Interviewer: The target is ribosomal RNA large subunit methyltransferase H from Bacteroidota.

Its sequence is: MKITLLAVGKTREAYLKEGQNEYLKRLFRYVPFEYRELPDVKGKNLKEEQIREKEAERIIRSIPAGDRIILFDERGEQYSSEGLARWLQRQMMEGSRNICLVIGGPYGFSSRVRKAADQELSLSRLTFSHQMVRLIILEQLYRAFTILKGEPYHHS

The starting design, an 82-residue minibinder, is: GRLYIIKIIMEIEGNDSDEIIKKELEIEFTETPGQSLNDKIEEIAQELSKLARKEKFSAFTKLVIKPNGDPDEEEFISFQVN

Co-folded model of the target and the binder:
Amino acid sequence: MKITLLAVGKTREAYLKEGQNEYLKRLFRYVPFEYRELPDVKGKNLKEEQIREKEAERIIRSIPAGDRIILFDERGEQYSSEGLARWLQRQMMEGSRNICLVIGGPYGFSSRVRKAADQELSLSRLTFSHQMVRLIILEQLYRAFTILKGEPYHHS
Amino acid sequence: GRLYIIKIIMEIEGNDSDEIIKKELEIEFTETPGQSLNDKIEEIAQELSKLARKEKFSAFTKLVIKPNGDPDEEEFISFQVN
């Protein structure tokens, strides 16, 4: 199973880029993993709906064919660290499909992206910046793998 | 078809060394009806994986993809080559 993480918008802060690279290198040891940043939508006169639709086009074009599509969205299902690990284990045990995780832009997902999705997950009821949330999701995925492998990192 | 400038940035890890070697390569790719950008990205990853196995290296790899060379429309892709 391969995992793809798509993020809308670039990470601009150097310390966040460095943190992302660190957790990517850790994740690469557990699973075939790809991280992709899609460009920000440009334009001073664009309405939120127009931004969401342009983002949707980029997202859909970038999802690998046949992947199970999971959105990170505040309305999604929330797990404990152990729950996320069990969820991840279930995806690996089903074995037939790769998964694509998607982090949307600041205005959320279009209806077209939501209709394409197989599942929605929520990281937290807390609000994080879009650049920070990418790092947090990478760390949480790494944490889930350490739980599944019984490696020292997560403490109950 | 649409033209892309693709920069390939690799941090190469040797078998017996803590030294990391950085290499960069730039290519041009024009989409055709038979080969999309995503097809080209997969081809690059496969060719780098073949090379890594043959030459026995691993590399943290980033692609910087610029449609028509436009930095405002660039995409970033990070993956491991083994």

Where does the binder sit?

Designer: Its fourth strand pairs with the target strand that runs through E34, Y35, R36 and E37. Nearby, one target helix offers N21, L24, K25 and F28, and another presents the positively charged R58 and R61. The structures and binding effects are all predictions, not measurements, and may be mistaken.

Interviewer: Each variant is compared with the incumbent, the best design so far. What does F60->I do in the binder's third strand?

Designer: It comes out level in the prediction. Phenylalanine lies against the target's N21, L24, K25 and F28, while the smaller isoleucine reaches only K25 and F28. Binder E11 also loses its salt bridge to K25, and binder F76 trades packing on the target's K10 for Y35. The reduced coverage seems tolerated, but F60 stays.

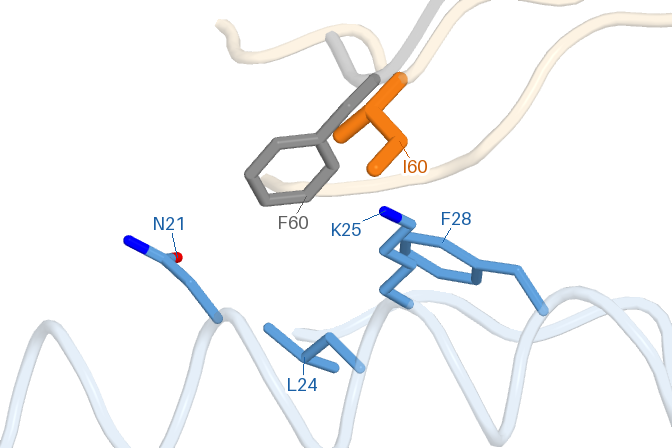
F60->I beside target N21, L24, K25 and F28, with the old side chain gray, the new one orange and target residues blue. The close-ups each come from a single predicted structure, whose polar contacts are dashed; only those that persist from model to model count as bonds in the text.

Interviewer: And F79->M, in the fourth strand?

Designer: The computed result is essentially unchanged. Phenylalanine only grazes the target's F28 and F33, and methionine brushes those and E34, so probably neither contributes much. The incumbent stands.

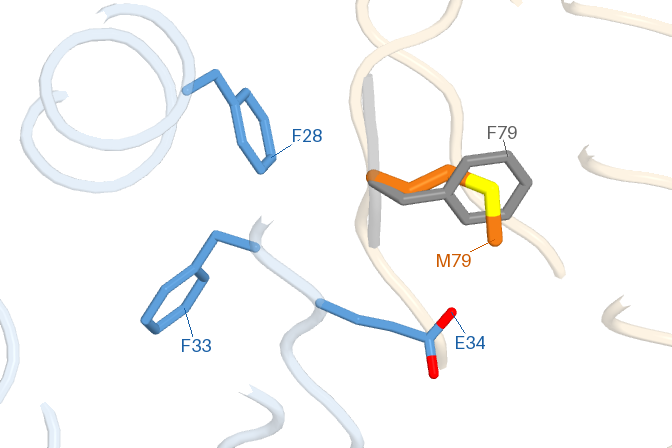
F79->M near target F28, F33 and E34.

Interviewer: What about F76->H/I77->E, on the same strand?

Designer: That variant comes out far behind in the prediction. Binder F76 ordinarily rests on the target's K10 and E37, and binder I77 on E34 and R36, but the variant cannot be placed reliably. Losing hydrophobic surface and putting an acid near E34 could both hurt, though their effects can't be separated.

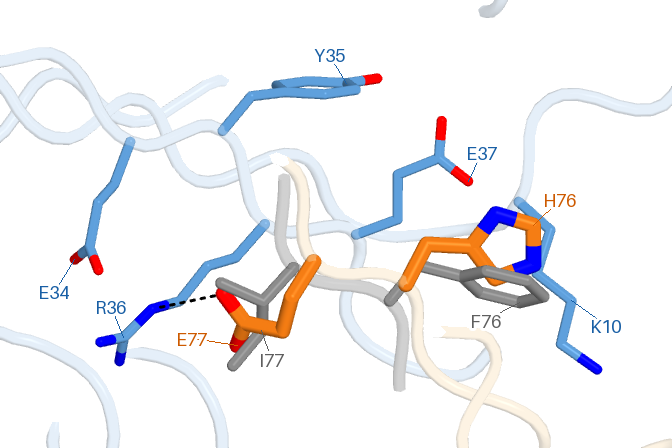
F76->H/I77->E with target K10, E34, Y35, R36 and E37.

Interviewer: How does E73->F/I77->Q fare, pairing a loop mutation with a strand mutation?

Designer: It is computed to be strongly unfavorable. It removes the acid that pairs with the target's R58, along with the isoleucine that covers E34 and R36. No dependable pose emerges, so the new contacts are unknown, and either loss might be responsible.

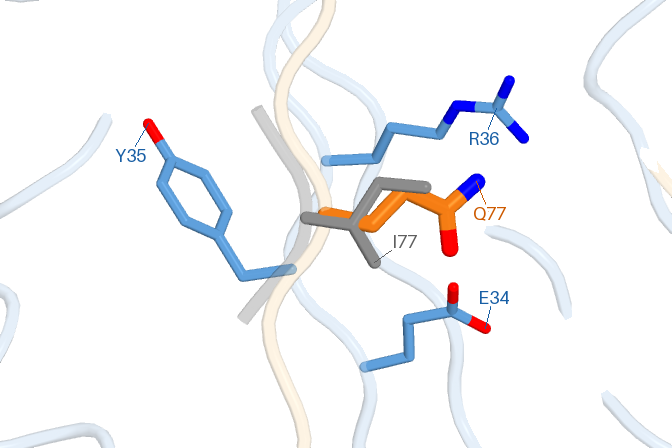
I77->Q near target E34, Y35 and R36, with the variant laid onto the earlier design's pose.

Interviewer: What happens with I41->D, in the binder's first helix?

Designer: The prediction puts it far behind. Isoleucine has only a glancing contact with the target's R36, and with aspartate the binder's placement is uncertain. That contact hardly explains the drop. Aspartate is a poor helix former and may disturb the binder's own fold.

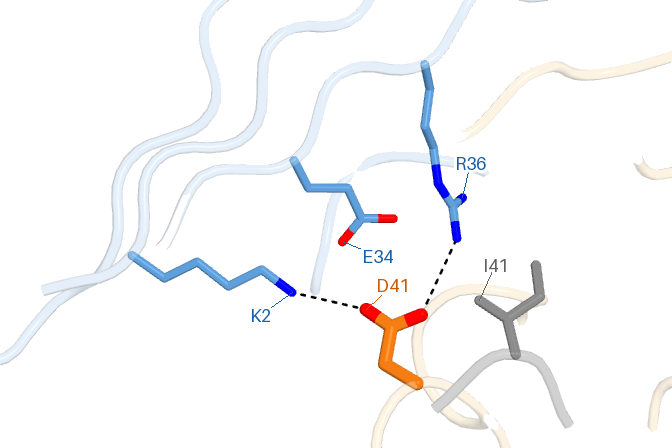
I41->D with target K2, E34 and R36.

Interviewer: And I77->Y by itself?

Designer: It comes out behind in the prediction. Isoleucine packs against both E34 and R36 of the target, whereas tyrosine keeps only R36. A compact, branched side chain probably fits those neighbors better than a long aromatic one.

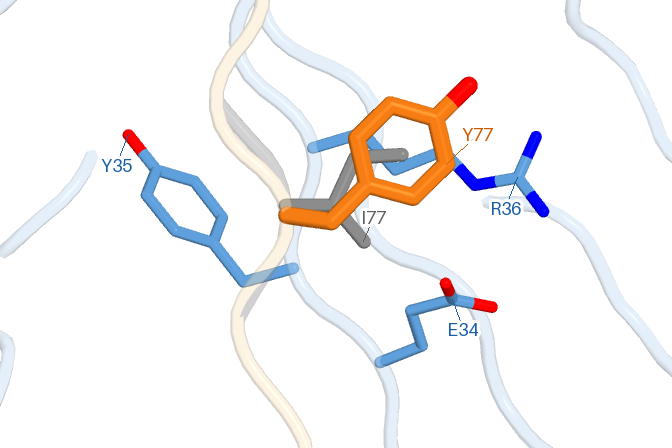
I77->Y beside target E34, Y35 and R36.

Interviewer: What does E75->Q do, earlier in that strand?

Designer: It is computed to be highly unfavorable. Glutamate forms salt bridges with the target's R36 and R61 and leans on P39, while the glutamine variant has no trustworthy pose. The two side chains are nearly the same size, which suggests that the negative charge is what matters. The starting design remains the incumbent.

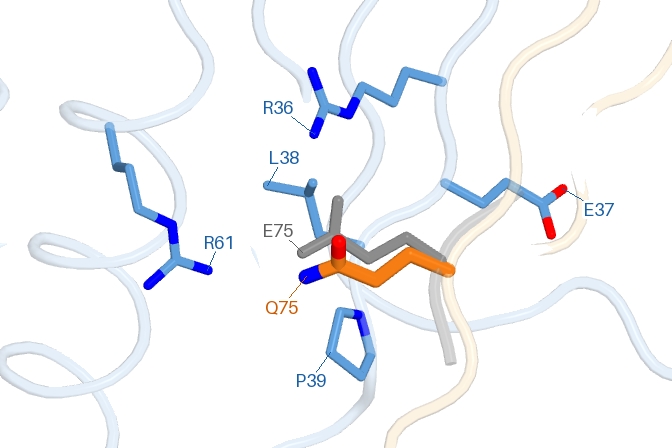
E75->Q among target R36, E37, L38, P39 and R61, with the variant laid onto the earlier design's pose.

Interviewer: How about A45->Q, in the first helix?

Designer: This comes out ahead in the prediction. Alanine makes no lasting contact, but glutamine is long enough to hydrogen bond with the target's E34. An amide donor suits that carboxylate and likely explains the gain. The variant becomes the incumbent.

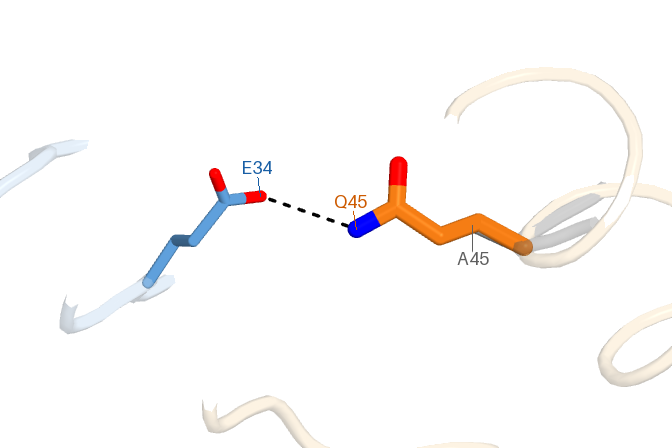
A45->Q beside target E34.

Interviewer: With Q45 in place, what does F79->W do?

Designer: The prediction is about even. Where phenylalanine skims the target's F28 and F33, tryptophan settles against E34, and binder E75 regains a salt bridge with the target's R61. The added contacts bring no clear benefit, so F79 stays.

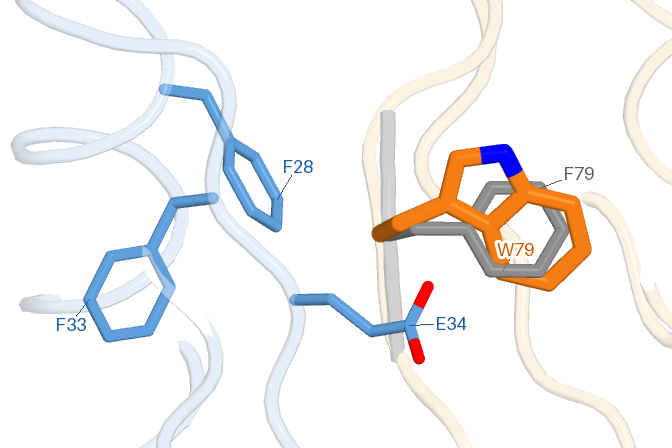
F79->W near target F28, F33 and E34.

Interviewer: And E42->R/K66->A, in the first helix and third strand?

Designer: The pair is computed to be favorable. Binder E42 has no stable target contact, whereas arginine forms a salt bridge with the target's E34, despite lying near the like charges of K2 and R36. Position 66 makes no steady contact either way. The new bridge is a plausible cause, but neither mutation is tested alone. Both carry forward.

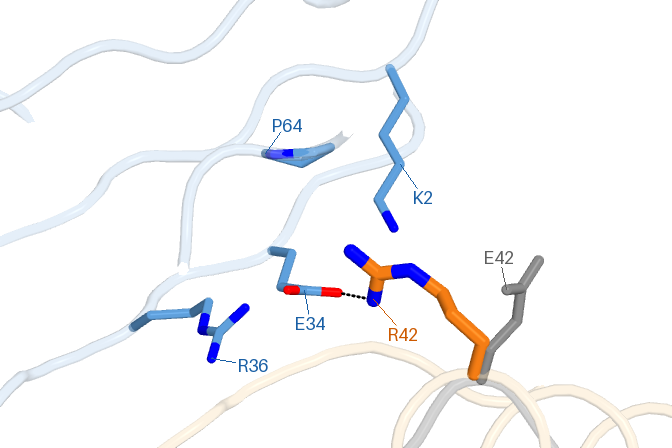
E42->R with target K2, E34, R36 and P64.

Interviewer: From there, how does R42->M/I77->S fare?

Designer: It falls behind in the prediction. Methionine gives up the bridge to the target's E34, and serine replaces isoleucine's packing on E34 and R36 with a hydrogen bond to E34. Binder N38 and Q45 pick up contacts with the target's S62 and K2 respectively, while binder F60 loses the target's L24. The gains apparently don't cover the losses.

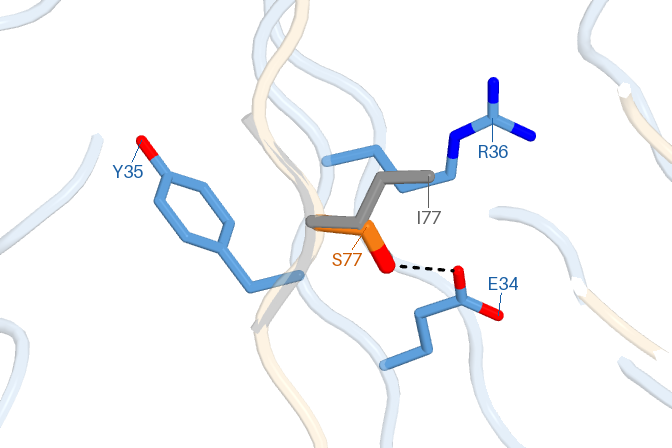
I77->S beside target E34, Y35 and R36.

Interviewer: What about I77->Y on this incumbent?

Designer: It is again computed to be unfavorable. Tyrosine holds on to the target's R36 but not E34, and now binder R42 also loses its bridge to E34 and its proximity to the target's K2 and R36. The ring may crowd the arginine out, though that can't be the whole story, since tyrosine also trails without R42.

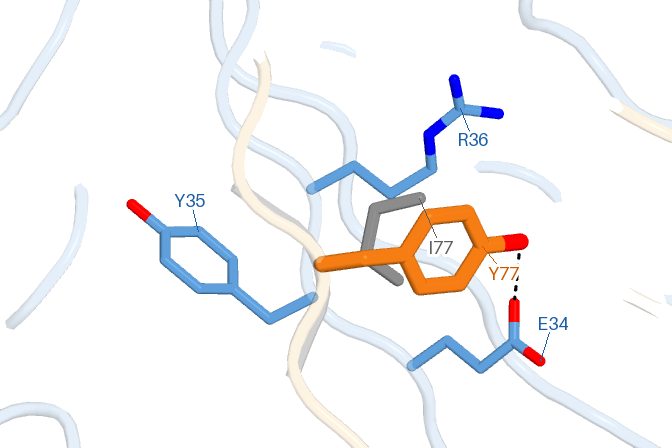
I77->Y with target E34, Y35 and R36.

Interviewer: And E74->V/I77->Q, in the loop and the strand after it?

Designer: That lands far behind in the prediction. In the incumbent, binder E74 only brushes the target's K10, E37, L38 and P39, and valine brushes E37 and P39. Glutamine at 77 packs against the target's R36 alone, and the bridge from binder R42 to target E34 disappears. This resembles the tyrosine pattern, although losing the loop's acid may add to the cost.

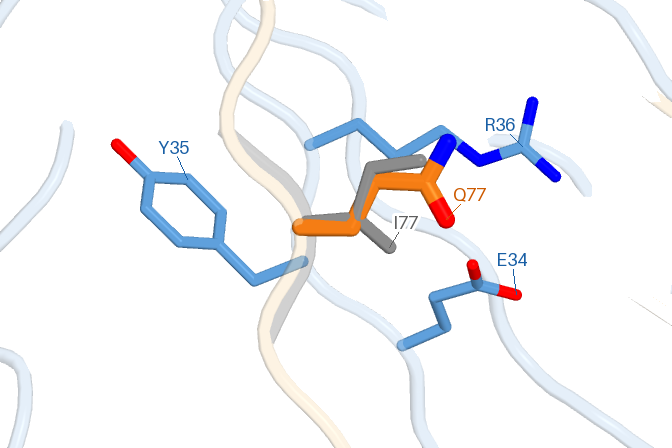
I77->Q beside target E34, Y35 and R36.

Interviewer: What happens with E11->W/I77->Y, which brings in the first strand?

Designer: The computed effect is strongly unfavorable. Binder E11 pairs with the target's K25, while tryptophan finds no steady partner. Tyrosine again keeps only the target's R36, and binder R42 lets go of E34. Because tyrosine alone costs less, replacing E11 probably adds a penalty, perhaps through its lost salt bridge.

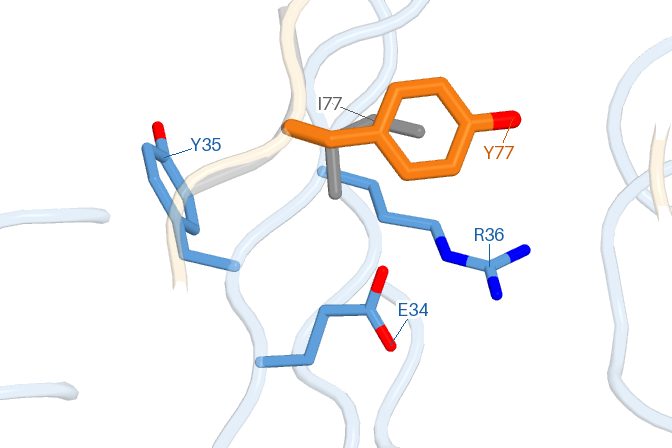
I77->Y near target E34, Y35 and R36.

Interviewer: How about S78->Y, in the fourth strand?

Designer: The prediction puts it ahead. Serine contributes a backbone hydrogen bond to the target's Y35. Tyrosine keeps that bond and lays its ring against L24 and Y35, presumably covering hydrophobic surface that serine cannot reach. A backbone hydrogen bond to the target's K10 also shifts from binder P71 to E74. This is the new incumbent.

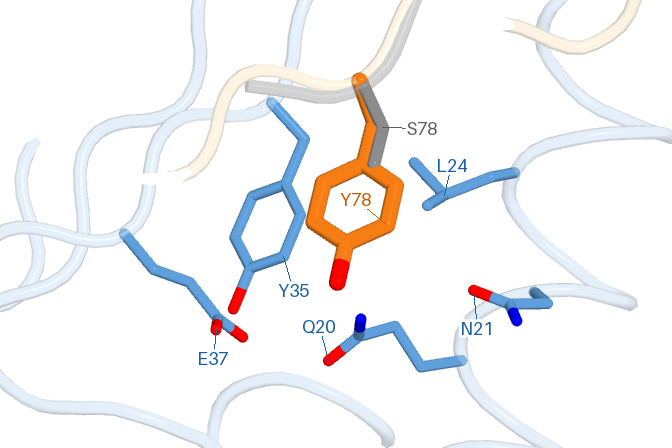
S78->Y among target Q20, N21, L24, Y35 and E37.

Interviewer: And Y4->W, in the first strand?

Designer: It is computed to be neutral. Neither ring makes a persistent contact with the target, which fits the lack of change, and Y4 stays.

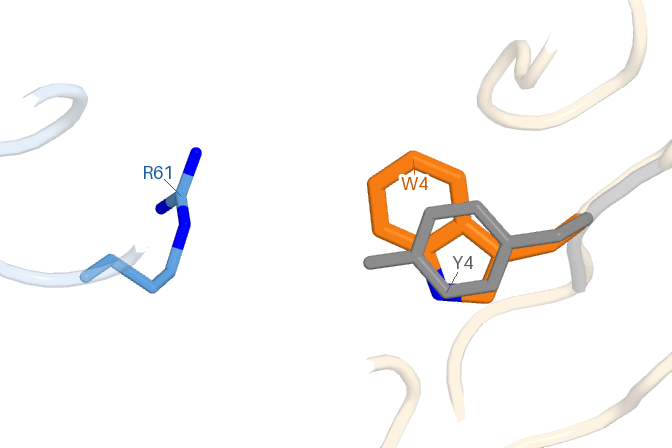
Y4->W with target R61.

Interviewer: Which design is best overall?

Designer: The one carrying E42->R/A45->Q/K66->A/S78->Y. It comes out far ahead of the start in the prediction, and its interface is modelled with confidence.

Its sequence is: GRLYIIKIIMEIEGNDSDEIIKKELEIEFTETPGQSLNDKIREIQQELSKLARKEKFSAFTKLVIAPNGDPDEEEFIYFQVN

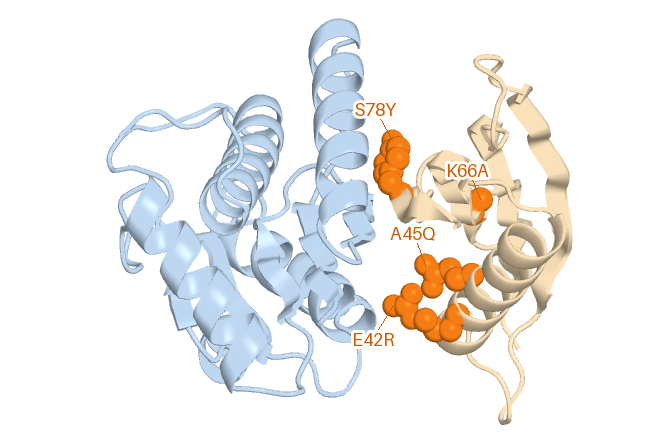
The final complex, with the target pale blue, the binder pale orange and the side chains that differ from the start as orange spheres.

Interviewer: So what does this target want from a binder?

Designer: The predictions favor a strand that pairs backbone to backbone with the target's Y35 and E37. Along it, they favor an acid at binder position 75 facing the target's R36, a compact hydrophobic isoleucine at 77 across E34 and R36, and a tyrosine at 78 against L24 and Y35. The best design also keeps F76 on the target's K10 and E37, and the acids E11 and E73 opposite the target's K25 and R58, though those three binder residues are only changed in pairs of mutations.

From the binder's helix, the predictions favor long hydrogen bond donors that reach the target's E34: glutamine at 45 and, less certainly, arginine at 42. Binder positions 4, 60 and 79 tolerate the hydrophobic swaps tried. The things to avoid are neutralizing 75, putting aspartate at 41, and replacing I77, since every variant with an aromatic, polar or acidic residue there comes out behind in the prediction.